Biochemist: An arginine at the end of a helix marks one edge of the site on our target, the RapZ C-terminal domain-containing protein from Desulfobulbaceae. The binder is a nanobody, and both chains are numbered sequentially, without antibody conventions.

Target: MLSFLSRVRVQRERCVLTEKRGEAISNSGVQPFKVSLFSFGFKHGAPVADLVWDVRFLPNPYWVAELKERSGLEVDVAAYVLENDTAREFFVLLEPLLLYLCDHHADGKRGELHIAVGCTGGRHRSVAVVEYLRKFLDRTPYNLNVFHRDKEKR

Starting nanobody: QVQLVETGGGLVQAGGSLRLSCAASGRSLRSYTIAWFRQAPGTEREFVALIYANGDTEYADSVKGRFVISRDNDKNMAYLQMNSLKSEDTAIYYCGAGRFGLYDDPRNPNNYDYWGQGTQVTVSS

Co-folded model of the target and the binder:
Amino acid sequence: MLSFLSRVRVQRERCVLTEKRGEAISNSGVQPFKVSLFSFGFKHGAPVADLVWDVRFLPNPYWVAELKERSGLEVDVAAYVLENDTAREFFVLLEPLLLYLCDHHADGKRGELHIAVGCTGGRHRSVAVVEYLRKFLDRTPYNLNVFHRDKEKR
Amino acid sequence: QVQLVETGGGLVQAGGSLRLSCAASGRSLRSYTIAWFRQAPGTEREFVALIYANGDTEYADSVKGRFVISRDNDKNMAYLQMNSLKSEDTAIYYCGAGRFGLYDDPRNPNNYDYWGQGTQVTVSS
């Protein structure tokens, strides 16, 4: 089990904003910050997103006869993908990182953060991970939009 | 660096009400779970109520229907409204703040990152 000790010690950093040509800040059109979280399959083309997590290192249900034709929305597929040490270690690292990124993007008045999670086909592993992260992020104050891009393909 | 300061404790007669405040400084706690715990002499710190960053709440069975937790993220504050107070509610009340993974237990006081120094609530009969 990774301990808290891998928690990043915040160094004091100079906040240097590198901006394109300076422009006056406008308050018109301020939108509530939101997070878009979605699954995809690499075989169907990688998306344009702010963050992309490749989760093909997780156990692959495709090779299990009982799970192959199901999706990551189903409890037994999600359990196969997520109930193991590899996934637990991944989430211990990812969860605090996502809170950090969401907090800072919300403070920066950015309108939206796009988070994509990919596996080969976009039906099993990436869907299971996205649904896990949806539950995790539902406890934040951030507006959350969740969809599964390739779950119904093939 | 985060500091939590509880206020609003004091002496109150049974059946009365008190409102505790938890003021946070040093950083915004908008993504934190905020909780109240209490401790009577010779006992362990006991879960009272929590409020998740999204506003969802949970209560110990002993306080359901009598206590209401709330938060104001703009003011970096959390509150505990305590109604219908009983002598059994006498304790030092502590405000805690923490971030939890999906499977962490937010009712376990050992999982919290920051604590206030506590405020005494005494209920006389």
């Amino acid at each position: 089990m990774l301990s808290f000790l891998s928690r990043v010690r915040v160094q004091r950093e100079r906040c240097v904003l590198t901006e394109k040509r300076g422009e006056a800040i406008s308050n018109s059109g301020v939108q509530p910050f939101k997070v878009s979280l979605f699954s995809f399959g690499f075989k169907h083309g990688a998306p344009v997103a702010d963050l992309v997590w490749d989760v093909r290192f997780l156990p692959n249900p495709y090779w299990v006869a009982e799970l192959k034709e199901r999706s990551g929305l189903e409890v037994d597929v999600a359990a196969y993908v997520l109930e193991n040490d590899t996934a637990r270690e991944f989430f211990v690292l990812l969860e605090p990182l996502l809170l950090y990124l969401c907090d800072h993007h919300a403070d920066g008045k950015r309108g939206e953060l796009h988070i994509a999670v990919g596996c080969t086909g976009g039906r099993h592993r990436s869907v299971a991970v996205v649904e896990y992260l949806r539950k995790f992020l539902d406890r934040t104050p951030y507006n959350l939009n969740v969809f599964h891009r390739d779950k119904e393909k093939r | 660096q985060v500091q939590l300061v509880e206020t609003g404790g004091g002496l109150v007669q049974a059946g009365g009400s008190l409102r505790l405040s938890c003021a946070a400084s040093g950083r915004s706690l908008r993504s934190y779970t905020i909780a109240w715990f209490r401790q009577a002499p010779g006992t362990e710190r006991e879960f009272v109520a929590l409020i998740y960053a999204n506003g969802d709440t949970e209560y110990a069975d002993s306080v359901k229907g009598r206590f209401v937790i709330s938060r104001d993220n703009d003011k970096n504050m959390a509150y505990l409204q305590m109604n219908s107070l009983k002598s059994e509610d006498t304790a030092i009340y502590y405000c805690g703040a923490g971030r939890f993974g999906l499977y962490d237990d937010p009712r376990n006081p050992n999982n919290y990152d920051y604590w206030g120094q506590g405020t005494q609530v005494t209920v006389s009969s």

What kind of evidence do we have?

Structural biologist: Every structure is a model, and every effect on binding is computed from those models rather than measured.

Biochemist: What does Y52V do in the nanobody's CDR2?

Structural biologist: The tyrosine lies against that arginine, the target's R139. With valine, predicted affinity rises, and this mutant becomes the parent sequence. The pose shifts but the contact survives, so a compact hydrophobic group seems sufficient here.

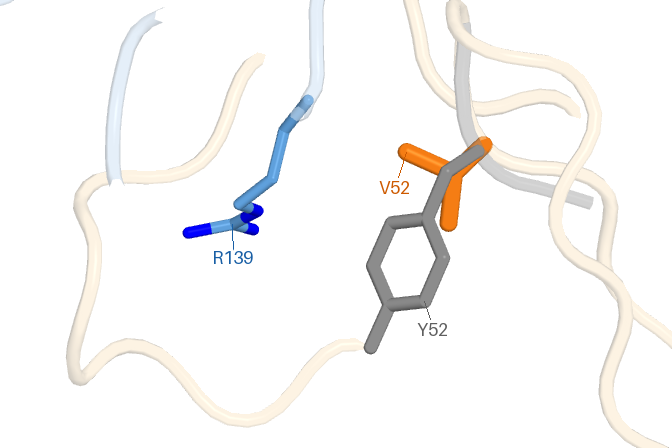
Y52V beside target R139, with the old side chain gray, the new one orange and target residues blue. Throughout, dashed lines are the polar contacts of just the one model drawn; the discussion ignores those that don't recur across predictions.

Biochemist: And N54D, in the same loop?

Structural biologist: The asparagine rests against target R139 and hydrogen-bonds to the backbone there and at D138. Predicted binding is greatly reduced, and the complex cannot be modelled with confidence. Aspartate lacks the amide's hydrogen-bond donor and brings negative charge near D138, either of which could hurt.

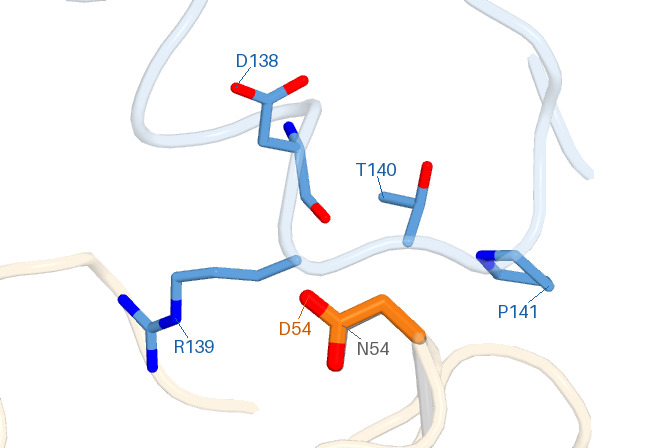
N54D overlaid on the parent pose near target D138 and R139.

Biochemist: What about S31I in CDR1 with L102G in CDR3?

Structural biologist: The serine hydrogen-bonds to target D103, while the leucine nestles against target Y132, K135 and F136. Predicted affinity falls sharply, with no reliable pose. Isoleucine lacks the hydroxyl and glycine offers no side chain for packing, but I cannot apportion the damage.

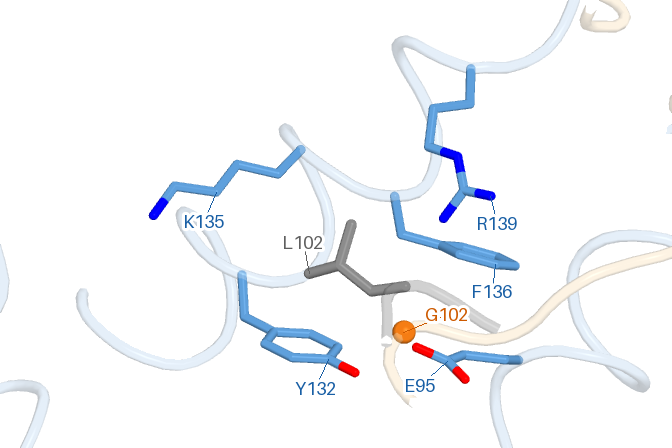
L102G overlaid on the parent pose near target Y132, K135 and F136.

Biochemist: Suppose R30E reverses a charge in CDR1.

Structural biologist: That arginine forms a salt bridge with target D107 and leans on Y142. Predicted binding is much reduced, and the nanobody's placement becomes uncertain. Glutamate probably trades attraction for repulsion at this acidic patch.

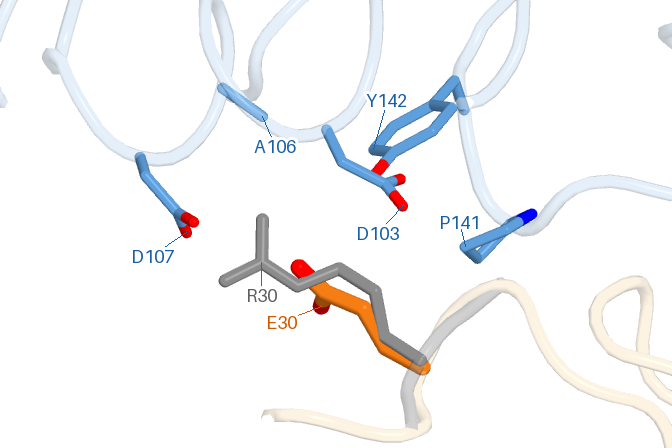
R30E overlaid on the parent pose near target D103, D107 and Y142.

Biochemist: How does the neutral R30A compare with the parent sequence?

Structural biologist: It removes the same contacts with target D107 and Y142, and predicted affinity again falls steeply, without a dependable pose. Alanine causes no repulsion, so the arginine's own charge and reach appear to matter.

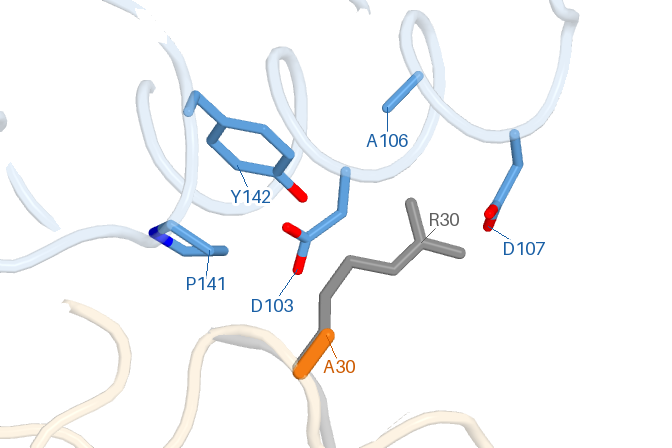
R30A overlaid on the parent pose near target D103, D107 and Y142.

Biochemist: What happens with R99K in CDR3?

Structural biologist: This arginine lies along target L99 and pairs with D103. Predicted binding is essentially unchanged, so the parent sequence stays. Lysine keeps both interactions in a shifted pose, suggesting that either long, positive side chain serves.

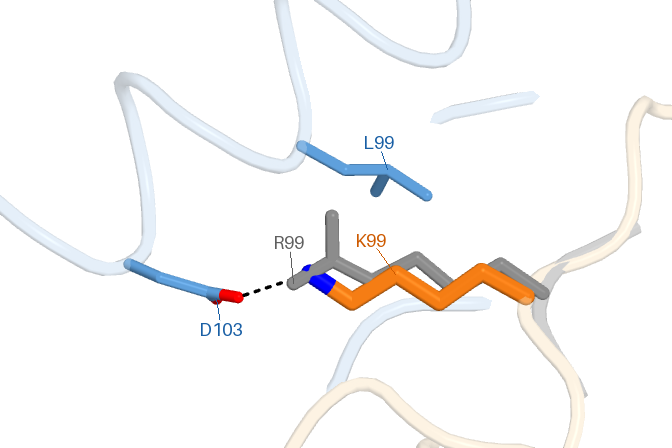
R99K with target L99 and D103, the old binder overlaid on the new pose.

Biochemist: And the nanobody's Y103V?

Structural biologist: The tyrosine touches target Y132. Predicted affinity holds about level, and the substitution is not kept. The pose moves and valine finds no consistent partner, which implies the ring was contributing little.

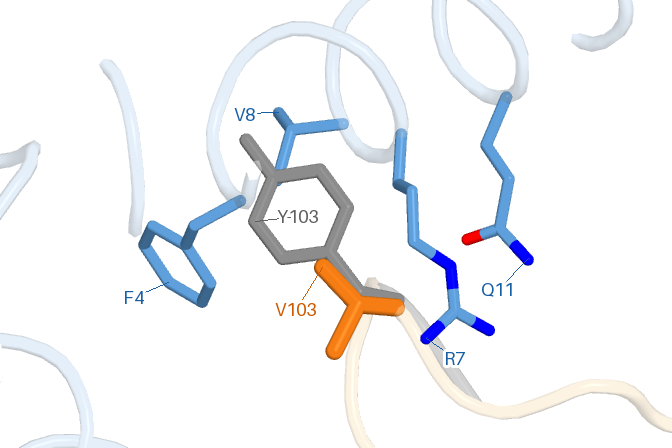
Y103V near target F4, R7 and V8, the old binder overlaid on the new pose.

Biochemist: What if CDR3 takes F100L and L102Y together?

Structural biologist: The phenylalanine only grazes target F136 and R139, while the leucine sits against Y132, K135 and F136. Predicted binding is reduced. In the shifted pose, the nanobody's L100 stays peripheral and its S31 reaches target L99. The tyrosine keeps target Y132 and gains a backbone hydrogen bond to E95, but loses K135 and F136, which may explain the decline.

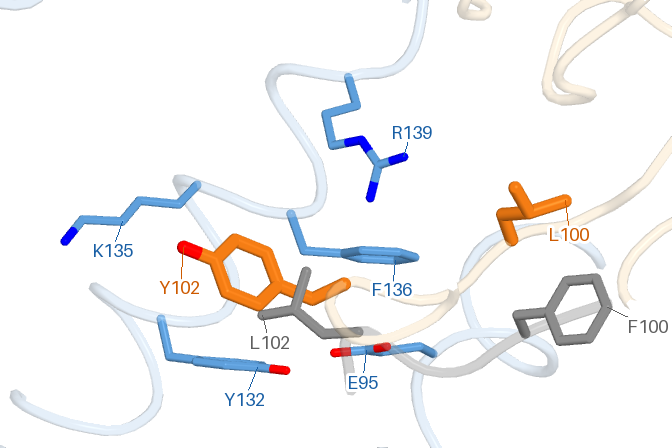
L102Y and F100L with target E95, Y132, K135 and F136.

Biochemist: And F100L with L102F?

Structural biologist: Starting from those same contacts, predicted binding is about unchanged, and neither substitution is retained. The pose adjusts, and the new phenylalanine contacts target Y132, K135, F136 and R139, with a backbone hydrogen bond to E95. Only a hydroxyl separates this mutant from the previous one, so that polar group seems ill suited to the patch.

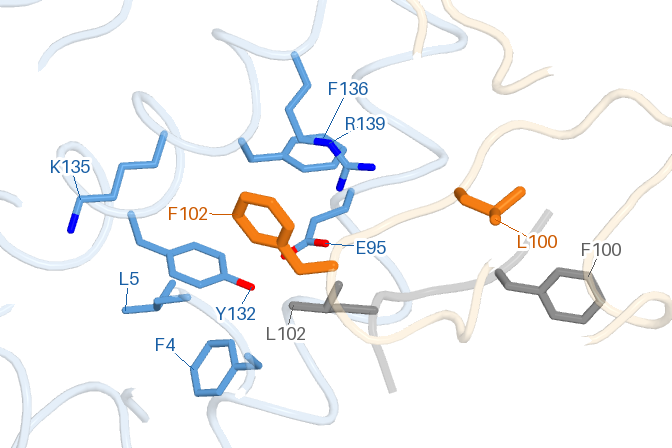
L102F and F100L with target E95, Y132, K135, F136 and R139.

Biochemist: How does R99W fare?

Structural biologist: It replaces the arginine that meets target L99 and D103. Predicted affinity falls a long way, and no trustworthy pose emerges. Unlike lysine, tryptophan cannot preserve the salt bridge, and its rigid bulk may fit poorly.

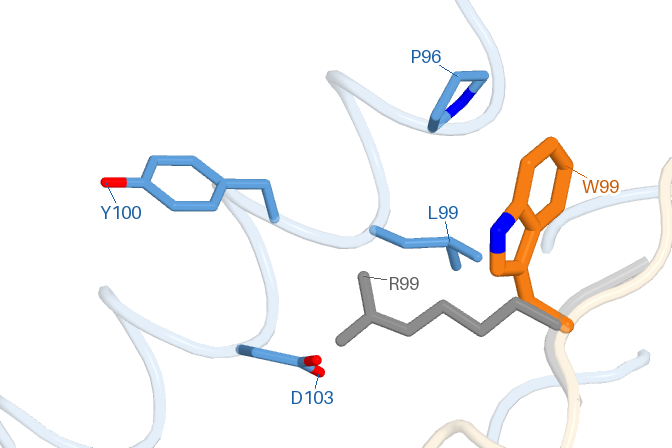
R99W overlaid on the parent pose near target L99 and D103.

Biochemist: What about a polar residue, with F100N?

Structural biologist: The nanobody's phenylalanine just brushes target F136 and R139. There is no real change in predicted binding, and the parent sequence stands. Asparagine is equally marginal in the shifted pose, so the ring looks dispensable.

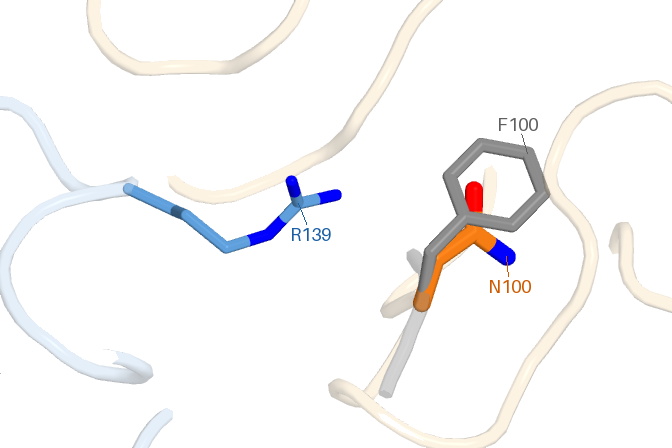
F100N beside target R139.

Biochemist: And L102M?

Structural biologist: Here again the leucine meets target Y132, K135 and F136. Predicted affinity stays much the same, so leucine remains. Methionine covers those residues in an adjusted pose, and the nanobody's Y103 picks up target R88. The patch apparently accepts several sizeable nonpolar shapes.

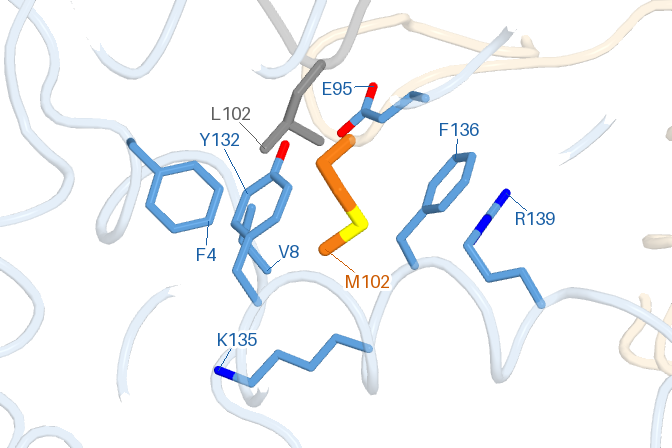
L102M with target Y132, K135 and F136.

Biochemist: What does V52I do alongside N54D?

Structural biologist: Both original residues contact target R139, and the asparagine also bonds to the backbone there and at D138. Predicted binding is severely reduced, leaving the pose unresolved. N54D does that alone, so we learn little about isoleucine.

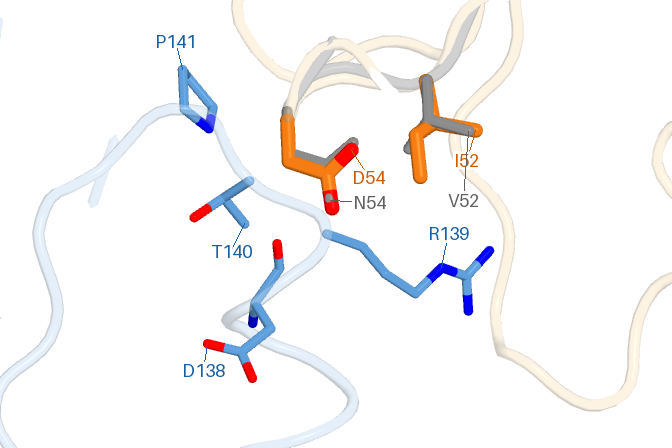
N54D and V52I overlaid on the parent pose near target D138 and R139.

Biochemist: Suppose Y103V comes with D104H in CDR3.

Structural biologist: The tyrosine touches target Y132, and the aspartate has no lasting partner. Predicted binding is improved, making this the parent sequence. The pose shifts, setting valine against target F4, F91, V92 and E95, and histidine against V92 and P96. The nanobody's backbone bonds to target E95 through G101 and V103, and to R7 through H104.

Y103V alone is neutral, so the gain seems to need histidine, by itself or with valine. Removing a negative charge near target E95 may help the loop settle.

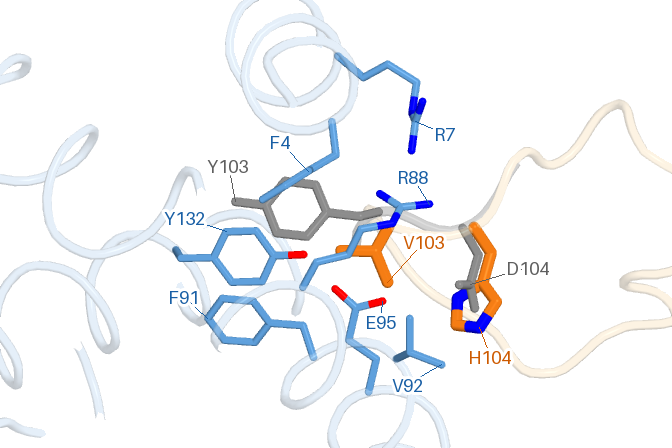
Y103V and D104H with target F4, R7, F91, V92 and E95, the old binder overlaid on the new pose.

Biochemist: What follows from V52Y with H104L?

Structural biologist: The valine contacts target R139, while the histidine engages R7, V92 and P96. Predicted affinity falls markedly. Tyrosine still meets R139, but leucine only skims V92, and the backbone bonds from the nanobody's G101 and V103 to target E95 disappear. A loosened CDR3 is plausible, though this mutant also undoes the favorable Y52V.

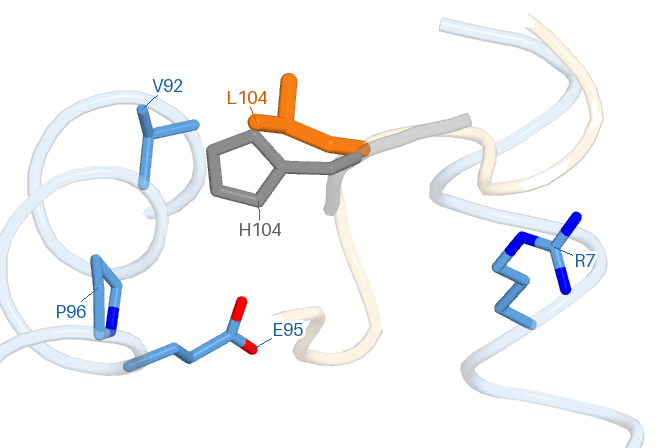
H104L with target R7, V92, E95 and P96.

Biochemist: And S31P in CDR1?

Structural biologist: The serine now touches target L99 besides hydrogen-bonding to D103. Predicted binding is heavily reduced. The pose shifts, proline makes no stable contact, and the nanobody's R30 loses its bonds to target D103, D107 and Y142. Proline's constrained backbone probably displaces its neighbor too.

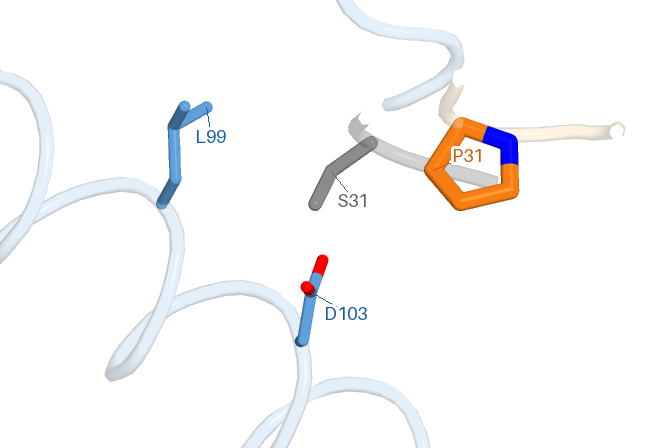
S31P near target L99 and D103.

Biochemist: What does F100L do by itself?

Structural biologist: In this parent sequence, the phenylalanine makes only glancing contact with target L99 and F136. Predicted affinity rises, and the substitution is carried forward. The contacts don't explain why: leucine is just as peripheral, and the hydrogen bonds from the nanobody's N54 to target D138 and from its G101 to E95 are lost.

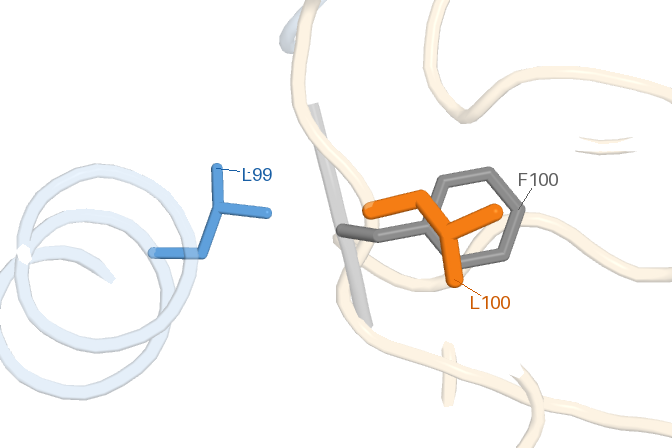
F100L beside target L99.

Biochemist: And L100P at that position?

Structural biologist: The leucine sits at the fringe of target L99 and F136. With proline, predicted binding is greatly reduced. It scarcely reaches target E95, and although the nanobody's N54 regains its bond to D138, its S31 loses target L99 and its R99 loses P96 and Y100. Since asparagine is tolerated in an earlier parent sequence, I suspect distortion of the loop's backbone.

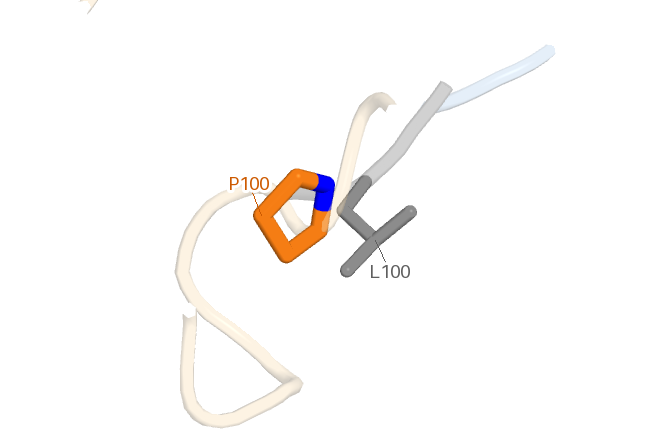
L100P, with no target residue close enough to be drawn.

Biochemist: Which design comes out best overall?

Structural biologist: The one carrying Y52V, F100L, Y103V and D104H. Its interface is modelled confidently, and predicted affinity is far above the start.

Final nanobody: QVQLVETGGGLVQAGGSLRLSCAASGRSLRSYTIAWFRQAPGTEREFVALIVANGDTEYADSVKGRFVISRDNDKNMAYLQMNSLKSEDTAIYYCGAGRLGLVHDPRNPNNYDYWGQGTQVTVSS

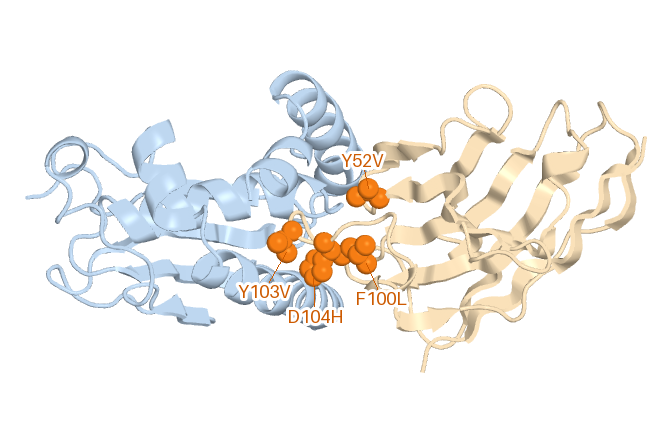
The final complex, with the target pale blue, the binder pale orange and side chains differing from the start as orange spheres.

Biochemist: So what does this target want from a binder?

Structural biologist: The predictions favor positive side chains facing its acidic D103 and D107: arginine at nanobody position 30, and arginine or lysine at 99, with serine at 31 adding a hydrogen bond. Around target R139, they favor a compact valine at 52 and a neutral asparagine at 54.

Target Y132, K135 and F136 suit leucine, methionine or phenylalanine at nanobody position 102. Valine at 103 with histidine at 104 extends the interface over target F4, F91, V92 and P96, with backbone bonds toward E95. Leucine is favored at nanobody position 100 despite its slight contact.

On the nanobody, the predictions argue against acidic residues at 30 or 54, losing the positive charge at 30 or 99, tyrosine at 102, and proline at 31 or 100.